Interviewer: What is the target?

Designer: It is a phosphoglycerate mutase from the Sphingomonadaceae, or possibly one domain of it.

Interviewer: We start from a 63-residue minibinder, and these are the sequences.

Target: MATTLLLICIAATASSREGGFPGNGEPLDAAGAREAAGVSLPNRFRGDVHRGPSRAAAETATAMGLLAQEEIALSDLSHGRWTGRSFAEIEAAEPGAMTRWLSDPSKGVPGGETLEQARLRVGAWMDRITARNDAVCAITHPMIVRAALAHALDMPLRSTLSIDVAPLSRTVLSFNRTWRLQSLGLAGESAGS

Starting binder: MYKVIFNLPDGSVDVGRMSKEVIDYLIENGKIDVEVEDEDKVKYKSSTDIGQLRQYLEKLKKK

The predicted pose of the binder on its target:
Amino acid sequence: MATTLLLICIAATASSREGGFPGNGEPLDAAGAREAAGVSLPNRFRGDVHRGPSRAAAETATAMGLLAQEEIALSDLSHGRWTGRSFAEIEAAEPGAMTRWLSDPSKGVPGGETLEQARLRVGAWMDRITARNDAVCAITHPMIVRAALAHALDMPLRSTLSIDVAPLSRTVLSFNRTWRLQSLGLAGESAGS
Amino acid sequence: MYKVIFNLPDGSVDVGRMSKEVIDYLIENGKIDVEVEDEDKVKYKSSTDIGQLRQYLEKLKKK
């Protein structure tokens, strides 16, 4: 018996198009909502759907035609005082801080959450769902998909920053005694392109 | 970044992108079973959250 976890990254927002750290209240943009509406899940994933509490996660689920229950463990990484700000605003206020964060994200943004803290909460949730022996869908955020990958694959958290996670990308993980990565799919990508 | 191709049981594919270091780690630890496209495809950068941040910071250096 195996558990299959399908992670769906939220659809596009203005922040995802323009460069910034979105707040929990930021909606999908119109194109993002249309793109989400074009995504369908295999029926086996539609019966057990969880989402982060953000507005974008709720709107992604709605656009996809899914009834999703809110799950606090799937909340976006808290970026503390960077939340809701563009890269340009942060660089002006805190020169060099984003460079330092990228080279060593272990400390996180002051007032925010470290990647390890996110890994622990997401990992605990993932370990609980292995008892289901069934298909589960989670709608969440790029950094939380990375935290899930780090947990499942026993990989260094900083290494997950080198994995592309984009709006509406899918990540499929399976658990049978251990977690394995079954697939990663970036929206709009094909093997022949 | 490398294009990574997952062959699915129904004959379709999923395509991801990750660094060579990540690919090597996952293969060495038995966590992944994929085809890897030649590295000369690196000429297009991802427009992901981290990719956008890296691009922004690189443009700052050049001013």

Where on the target does it sit?

Designer: The binder's second strand runs along target Leu184 and Leu186 and the loop carrying Ser162 and Asp164. Its first helix lies against target Met155, and its second covers a hydrophobic patch of Phe87, Met98, Trp101 and Leu102. The structures and the effects on binding all come from computational prediction, not measurement.

Interviewer: The starting design is our baseline. The first trial is Tyr44→Ser, in a binder loop where the tyrosine has no steady contact with the target. What happens?

Designer: It is predicted to improve binding and becomes the baseline. Ser44 hydrogen-bonds to target Asp164, while binder Ser46 stops doing so. Binder Asp49 gains a backbone hydrogen bond with target Val165, and binder Lys45 a salt bridge with target Glu189. The smaller residue probably lets the loop settle differently.

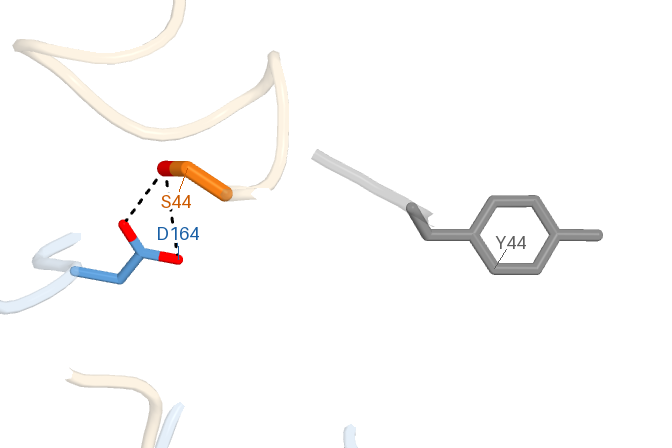
Tyr44→Ser near target Asp164, with the old binder overlaid on the new pose, the old side chain gray, the new one orange and target residues blue. These views use one predicted model apiece and draw its polar contacts as dashes; the description keeps to bonds found in a majority of the models.

Interviewer: Next come Glu37→Thr and Lys45→Asp, both in loops. Glu37 has no steady target contact, and Lys45 has that new salt bridge.

Designer: Together they are predicted to improve binding, so both carry forward. Thr37 makes no steady contact either, and Asp45 only grazes target Asp164. Binder Arg17 gains a salt bridge with Asp164, which may offset the lost one, but neither mutation can be credited alone.

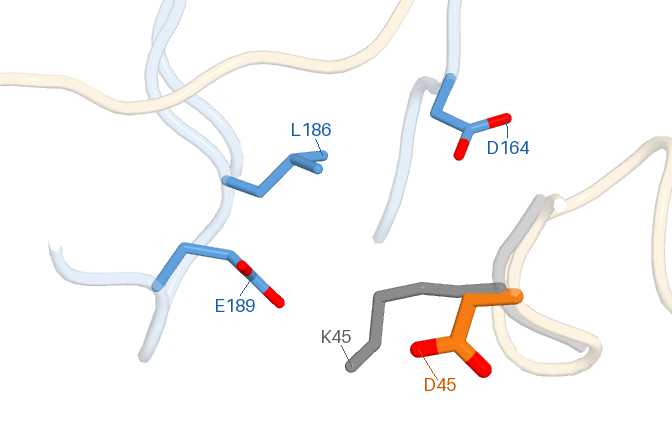
Lys45→Asp with target Asp164, Leu186 and Glu189.

Interviewer: What about Tyr25→Trp in the first helix? The tyrosine rests against target Asp154 and Met155 and hydrogen-bonds to the Asp154 backbone.

Designer: Predicted binding is about the same, and the baseline stays. Tryptophan extends the contact to target Pro156 but loses the hydrogen bond, and binder Met1, Leu26 and Ile32 lose some packing. The gains and losses may cancel.

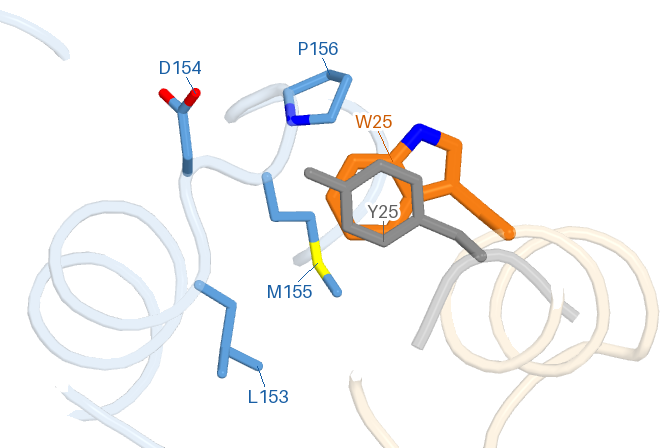
Tyr25→Trp with target Leu153, Asp154, Met155 and Pro156.

Interviewer: Now Ile5→Leu with Ser19→Ile. Ile5, on the first strand, touches target Ala191, and Ser19, in a loop, shares a backbone hydrogen bond with target Ser162.

Designer: This pair is predicted to impair binding greatly and is dropped. Both contacts survive, and Ile19 adds packing against Ser162, though binder Arg17 loses its salt bridge with target Asp164. The contacts hardly explain so large a fall, and either mutation could be responsible.

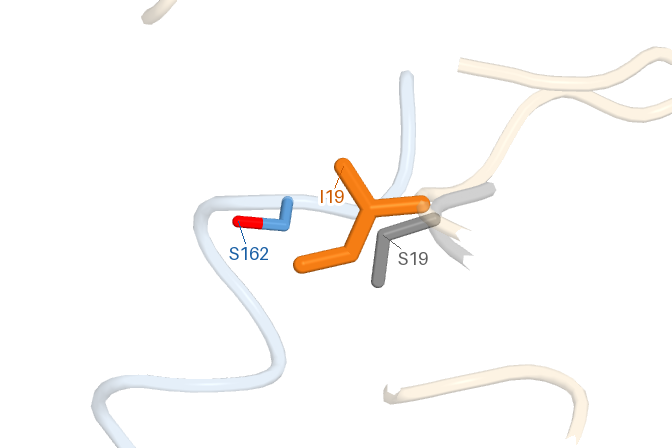
Ser19→Ile with target Ser162.

Interviewer: Binder Leu53, in the second helix, sits among target Phe87, Met98, Trp101 and Leu102. How does Leu53→Met fare?

Designer: It makes no real predicted difference and is not kept. Methionine holds those contacts and reaches target Phe21, while binder Arg54 loses touch with target Leu102. The patch seems to accept either hydrophobic side chain.

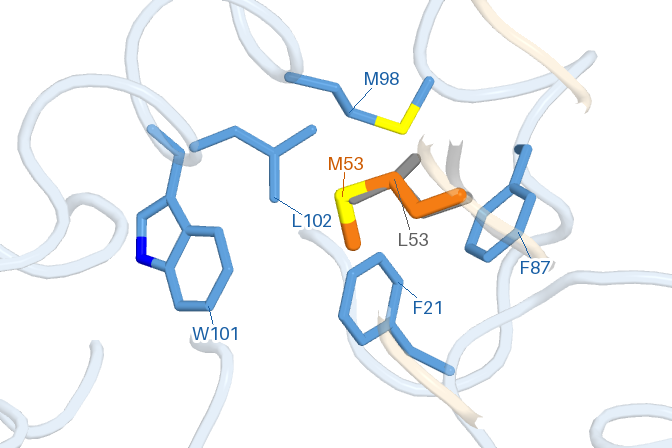
Leu53→Met with target Phe21, Phe87, Met98, Trp101 and Leu102.

Interviewer: The next trial combines Gly16→Ala, Tyr25→Trp and Thr48→Ser. Gly16, on the second strand, has a backbone hydrogen bond with target Leu184. Tyr25 is as before, and Thr48, in a loop, touches target Asp164 and Val165.

Designer: The combination is predicted to improve binding and is the new baseline. Ala16 trades its hydrogen bond for packing against Leu184, Trp25 again reaches target Pro156, and Ser48 hydrogen-bonds to Asp164, which binder Asp45 now also lies against. Tryptophan alone changed little, so the gain probably involves the other mutations or their interplay.

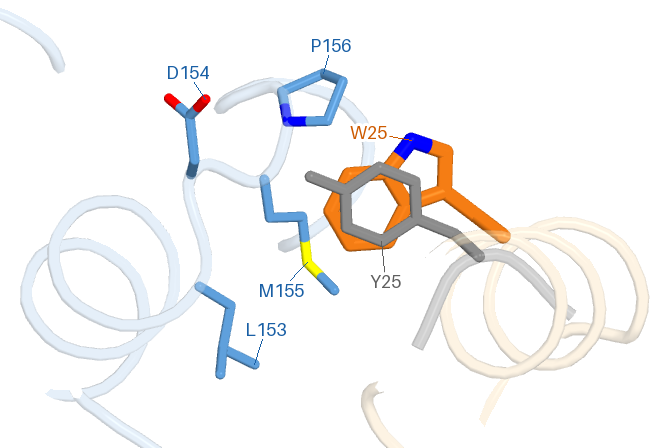
Tyr25→Trp with target Leu153, Asp154, Met155 and Pro156.

Interviewer: Then Val15→Thr with Ser48→Thr? Val15, on the second strand, pairs backbones with target Leu186 and touches target Glu189. Ser48 bonds to Asp164, as you say.

Designer: They are predicted to impair binding, so the baseline holds. Thr15 keeps the pairing but leaves Glu189, and binder Arg17 loses its salt bridge with that residue. Thr48 keeps the hydrogen bond and adds contact with target Val165 and Ala166, while binder Asp45 loses its packing on Asp164. The extra methyl may shift the loop, or the more polar residue at 15 may be the cause.

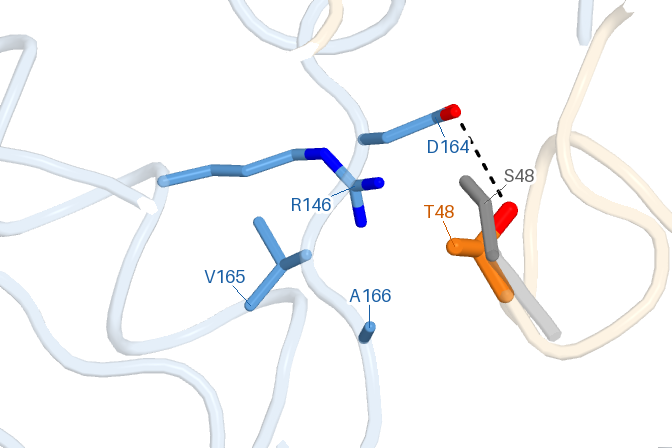
Ser48→Thr with target Arg146, Asp164, Val165 and Ala166.

Interviewer: Binder Tyr56, in the second helix, lies against target Phe87, Ala88, Glu91 and Met98. What does Tyr56→Phe do?

Designer: The prediction is essentially unchanged, and tyrosine stays. Phenylalanine touches the same residues, suggesting that the ring does the work and the hydroxyl adds little.

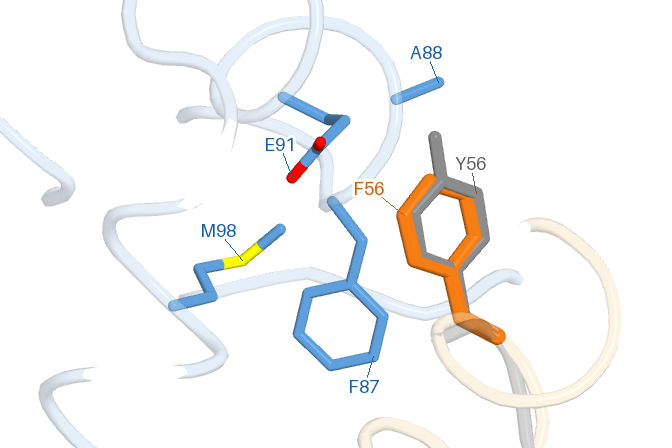
Tyr56→Phe with target Phe87, Ala88, Glu91 and Met98.

Interviewer: And Ala16→Gly, removing the methyl that meets target Leu184?

Designer: Predicted binding holds level, so the baseline keeps alanine. Glycine recovers the backbone hydrogen bond with Leu184. Either small residue seems to serve, so alanine is unlikely to account for the earlier gain alone.

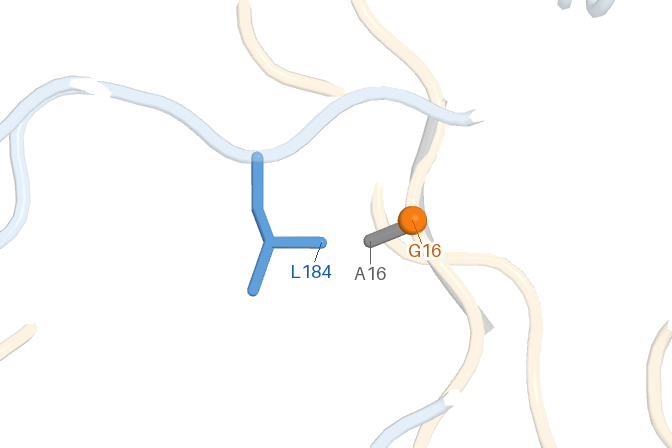
Ala16→Gly with target Leu184.

Interviewer: Now Val13→Ala, Asp45→Glu and Leu53→Met. Val13, on the second strand, brushes target Ser190, Ala191 and Gly192. Asp45 touches target Asp164 and Leu186, with a backbone hydrogen bond to the former, and sits near the like-charged target Glu189. Leu53 is in its hydrophobic patch.

Designer: No clear change is predicted, and none is adopted. Ala13 only skims Ala191, Glu45 reproduces the aspartate's contacts and its closeness to Glu189, and Met53 again reaches target Phe21. The swaps probably preserve the chemistry that matters.

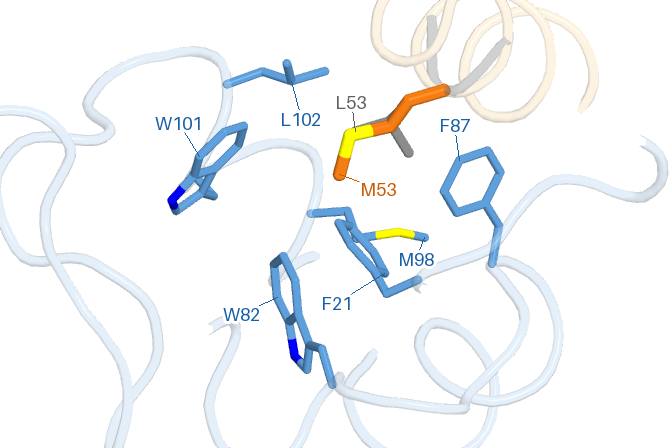
Leu53→Met with target Phe21, Trp82, Phe87, Met98, Trp101 and Leu102.

Interviewer: Binder Trp25 covers target Asp154, Met155 and Pro156. What comes of Trp25→Met?

Designer: The two are predicted to bind about equally, and tryptophan remains. Methionine keeps Met155 and Pro156 but lets go of Asp154, while binder Leu26 regains contact with target Leu153. An aromatic ring appears unnecessary here.

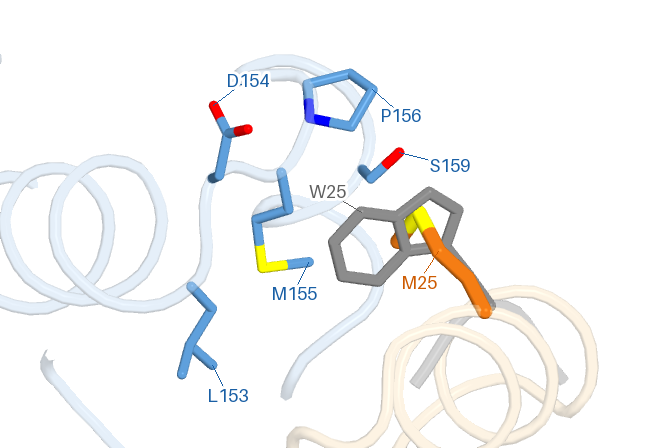
Trp25→Met with target Leu153, Asp154, Met155, Pro156 and Ser159.

Interviewer: How about Leu60→Phe, late in the second helix, where leucine touches target Glu91?

Designer: That is neutral in the prediction and is not retained. Phenylalanine also meets only Glu91, so the larger ring apparently finds no further surface to cover.

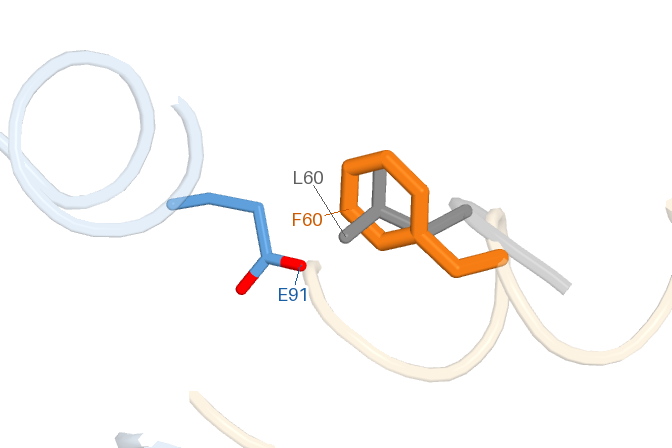
Leu60→Phe with target Glu91.

Interviewer: Next are Val13→Thr and Ile50→Leu. Val13 has its glancing contacts, and Ile50, in the second helix, nestles against target Trp101, Leu102, Arg146 and Leu161.

Designer: Binding is expected to stay much the same, and so does the baseline. Thr13 rests on target Ala191, and Leu50 keeps all the isoleucine's partners. Hydrophobic bulk at 50 probably matters more than where the side chain branches.

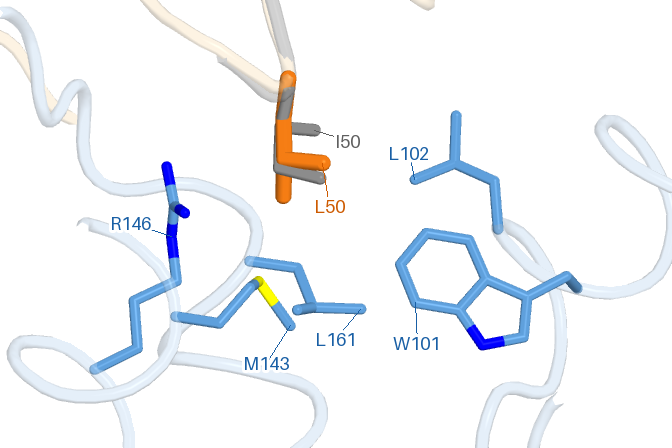
Ile50→Leu with target Trp101, Leu102, Met143, Arg146 and Leu161.

Interviewer: Consider Arg17→Lys, Lys31→Arg and Ser48→Thr. Arg17, on the second strand, pairs backbones with target Asp164, lies across it and Leu186, and forms a salt bridge with Glu189. Lys31, in a loop, touches target Leu153, and Ser48 bonds to Asp164.

Designer: The set is predicted to impair binding and is discarded. Lys17 keeps only the backbone bond, and binder Ser44 and Asp45 lose their hydrogen bonds to Asp164. Arg31 adds hydrogen bonds to the backbone of target Leu153 and Leu181, and Thr48 again spreads onto Val165 and Ala166. Lysine may be a poor substitute for arginine's longer, flat-ended side chain, but Thr48 also featured in an earlier setback, so the blame is uncertain.

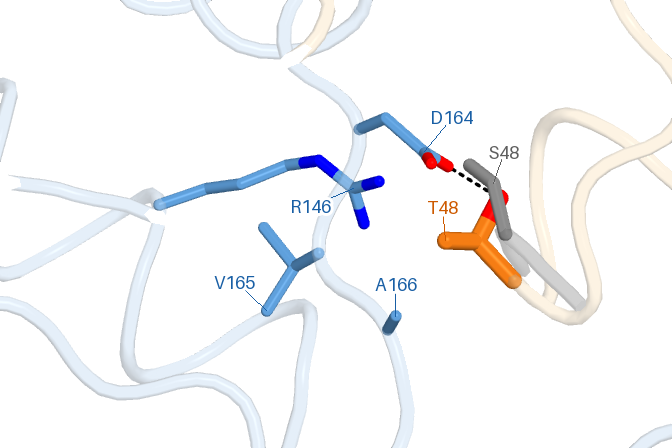
Ser48→Thr with target Arg146, Asp164, Val165 and Ala166.

Interviewer: What of Ser19→Met, at the backbone hydrogen bond with target Ser162?

Designer: Predicted binding barely moves, and serine stays. Methionine keeps the bond and adds packing against Ser162, as isoleucine did. Size alone therefore seems an unlikely reason for that earlier fall, which may reflect isoleucine's branching or the accompanying Ile5→Leu.

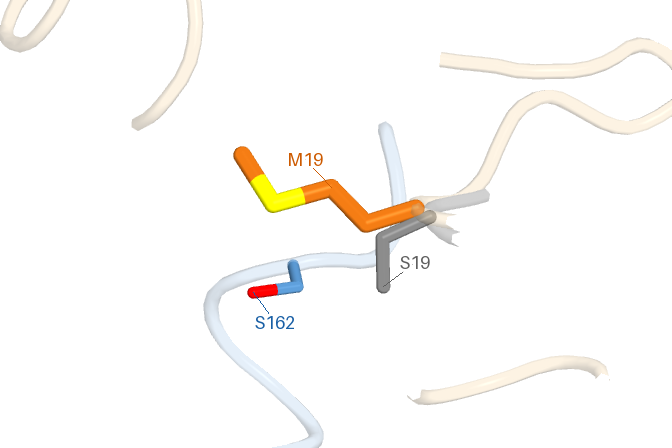
Ser19→Met with target Ser162.

Interviewer: Binder Asp14, on the second strand, forms a salt bridge with target Arg170, hydrogen-bonds to Ser183, and touches Ser183, Leu184 and Gly185. What does Asp14→Glu bring?

Designer: The predicted result is comparable, so aspartate is kept. Glutamate preserves the salt bridge but loses the hydrogen bond and the Leu184 contact. The charge may count for more than the exact fit.

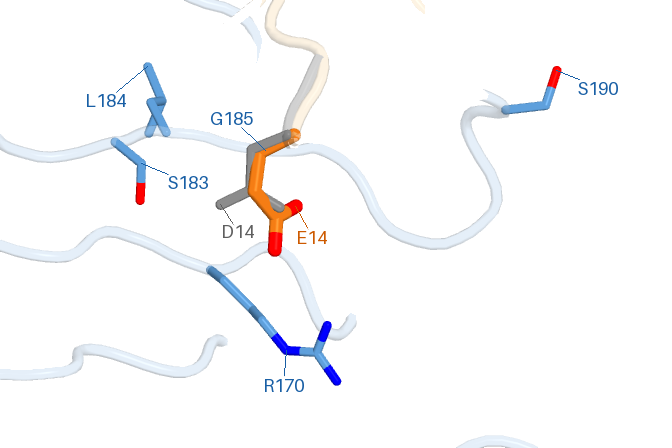
Asp14→Glu with target Arg170, Ser183, Leu184, Gly185 and Ser190.

Interviewer: And Arg17→Ala with Leu53→Val? Arg17 spans target Asp164, Leu186 and Glu189, and Leu53 sits in the patch around target Trp101.

Designer: These are predicted to impair binding severely, and neither is kept. Ala17 retains only its backbone bond, and binder Ser44 and Asp45 again lose their hydrogen bonds to Asp164. Val53 still touches the same residues as leucine. That suggests the arginine helps organize the contacts around Asp164, though valine may also fill its patch less well.

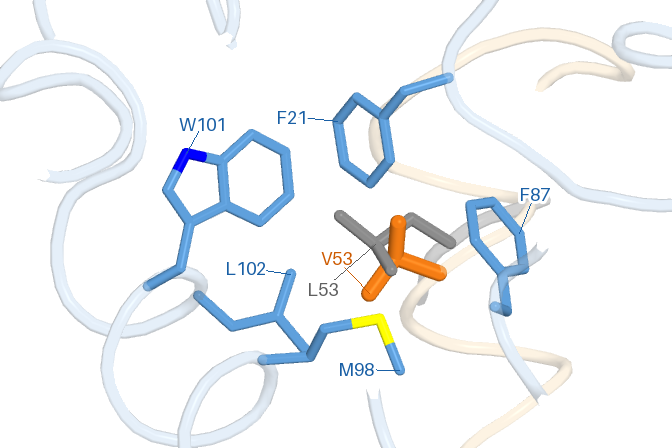
Leu53→Val with target Phe21, Phe87, Met98, Trp101 and Leu102.

Interviewer: Which design is best overall?

Designer: The baseline carrying Gly16→Ala, Tyr25→Trp, Glu37→Thr, Tyr44→Ser, Lys45→Asp and Thr48→Ser. It is predicted to bind far better than the start, and its modelled interface is confident.

Final binder: MYKVIFNLPDGSVDVARMSKEVIDWLIENGKIDVEVTDEDKVKSDSSSDIGQLRQYLEKLKKK

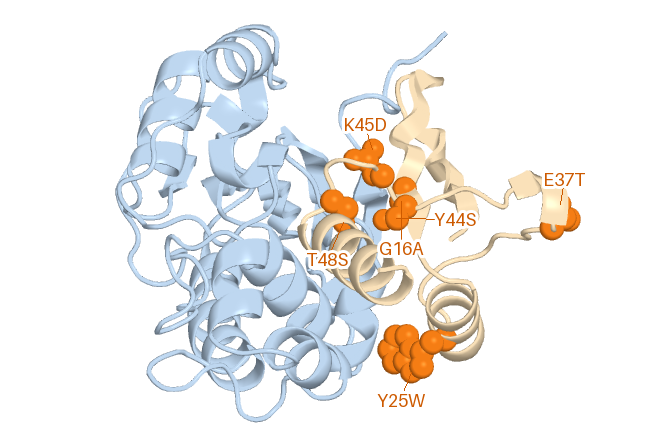
The whole final complex, with the target pale blue, the binder pale orange and the side chains that differ from the start as orange spheres.

Interviewer: So what does this target want from a binder?

Designer: The predictions favor small hydroxyl side chains around target Asp164. Serine at binder position 44 is the one gain isolated by a single mutation, and serine at 48 is likely helpful, though never tested alone. They also favor arginine at 17, reaching target Glu189, an acid at 14 facing target Arg170, and backbone pairing through positions 15, 17 and 19.

The second helix carries the hydrophobic side of the interface, with isoleucine or leucine at 50, leucine or methionine at 53, and an aromatic ring at 56. Position 16 takes glycine or alanine, and 25 takes several large side chains. Extra bulk at 19 or 60 brings no predicted gain.

The changes to avoid are replacing Arg17, putting threonine at 48, and the pairing of Leu5 with Ile19, with caution too over Thr15 and Val53. Each of those warnings comes from combined mutations, so the individual causes remain inferences.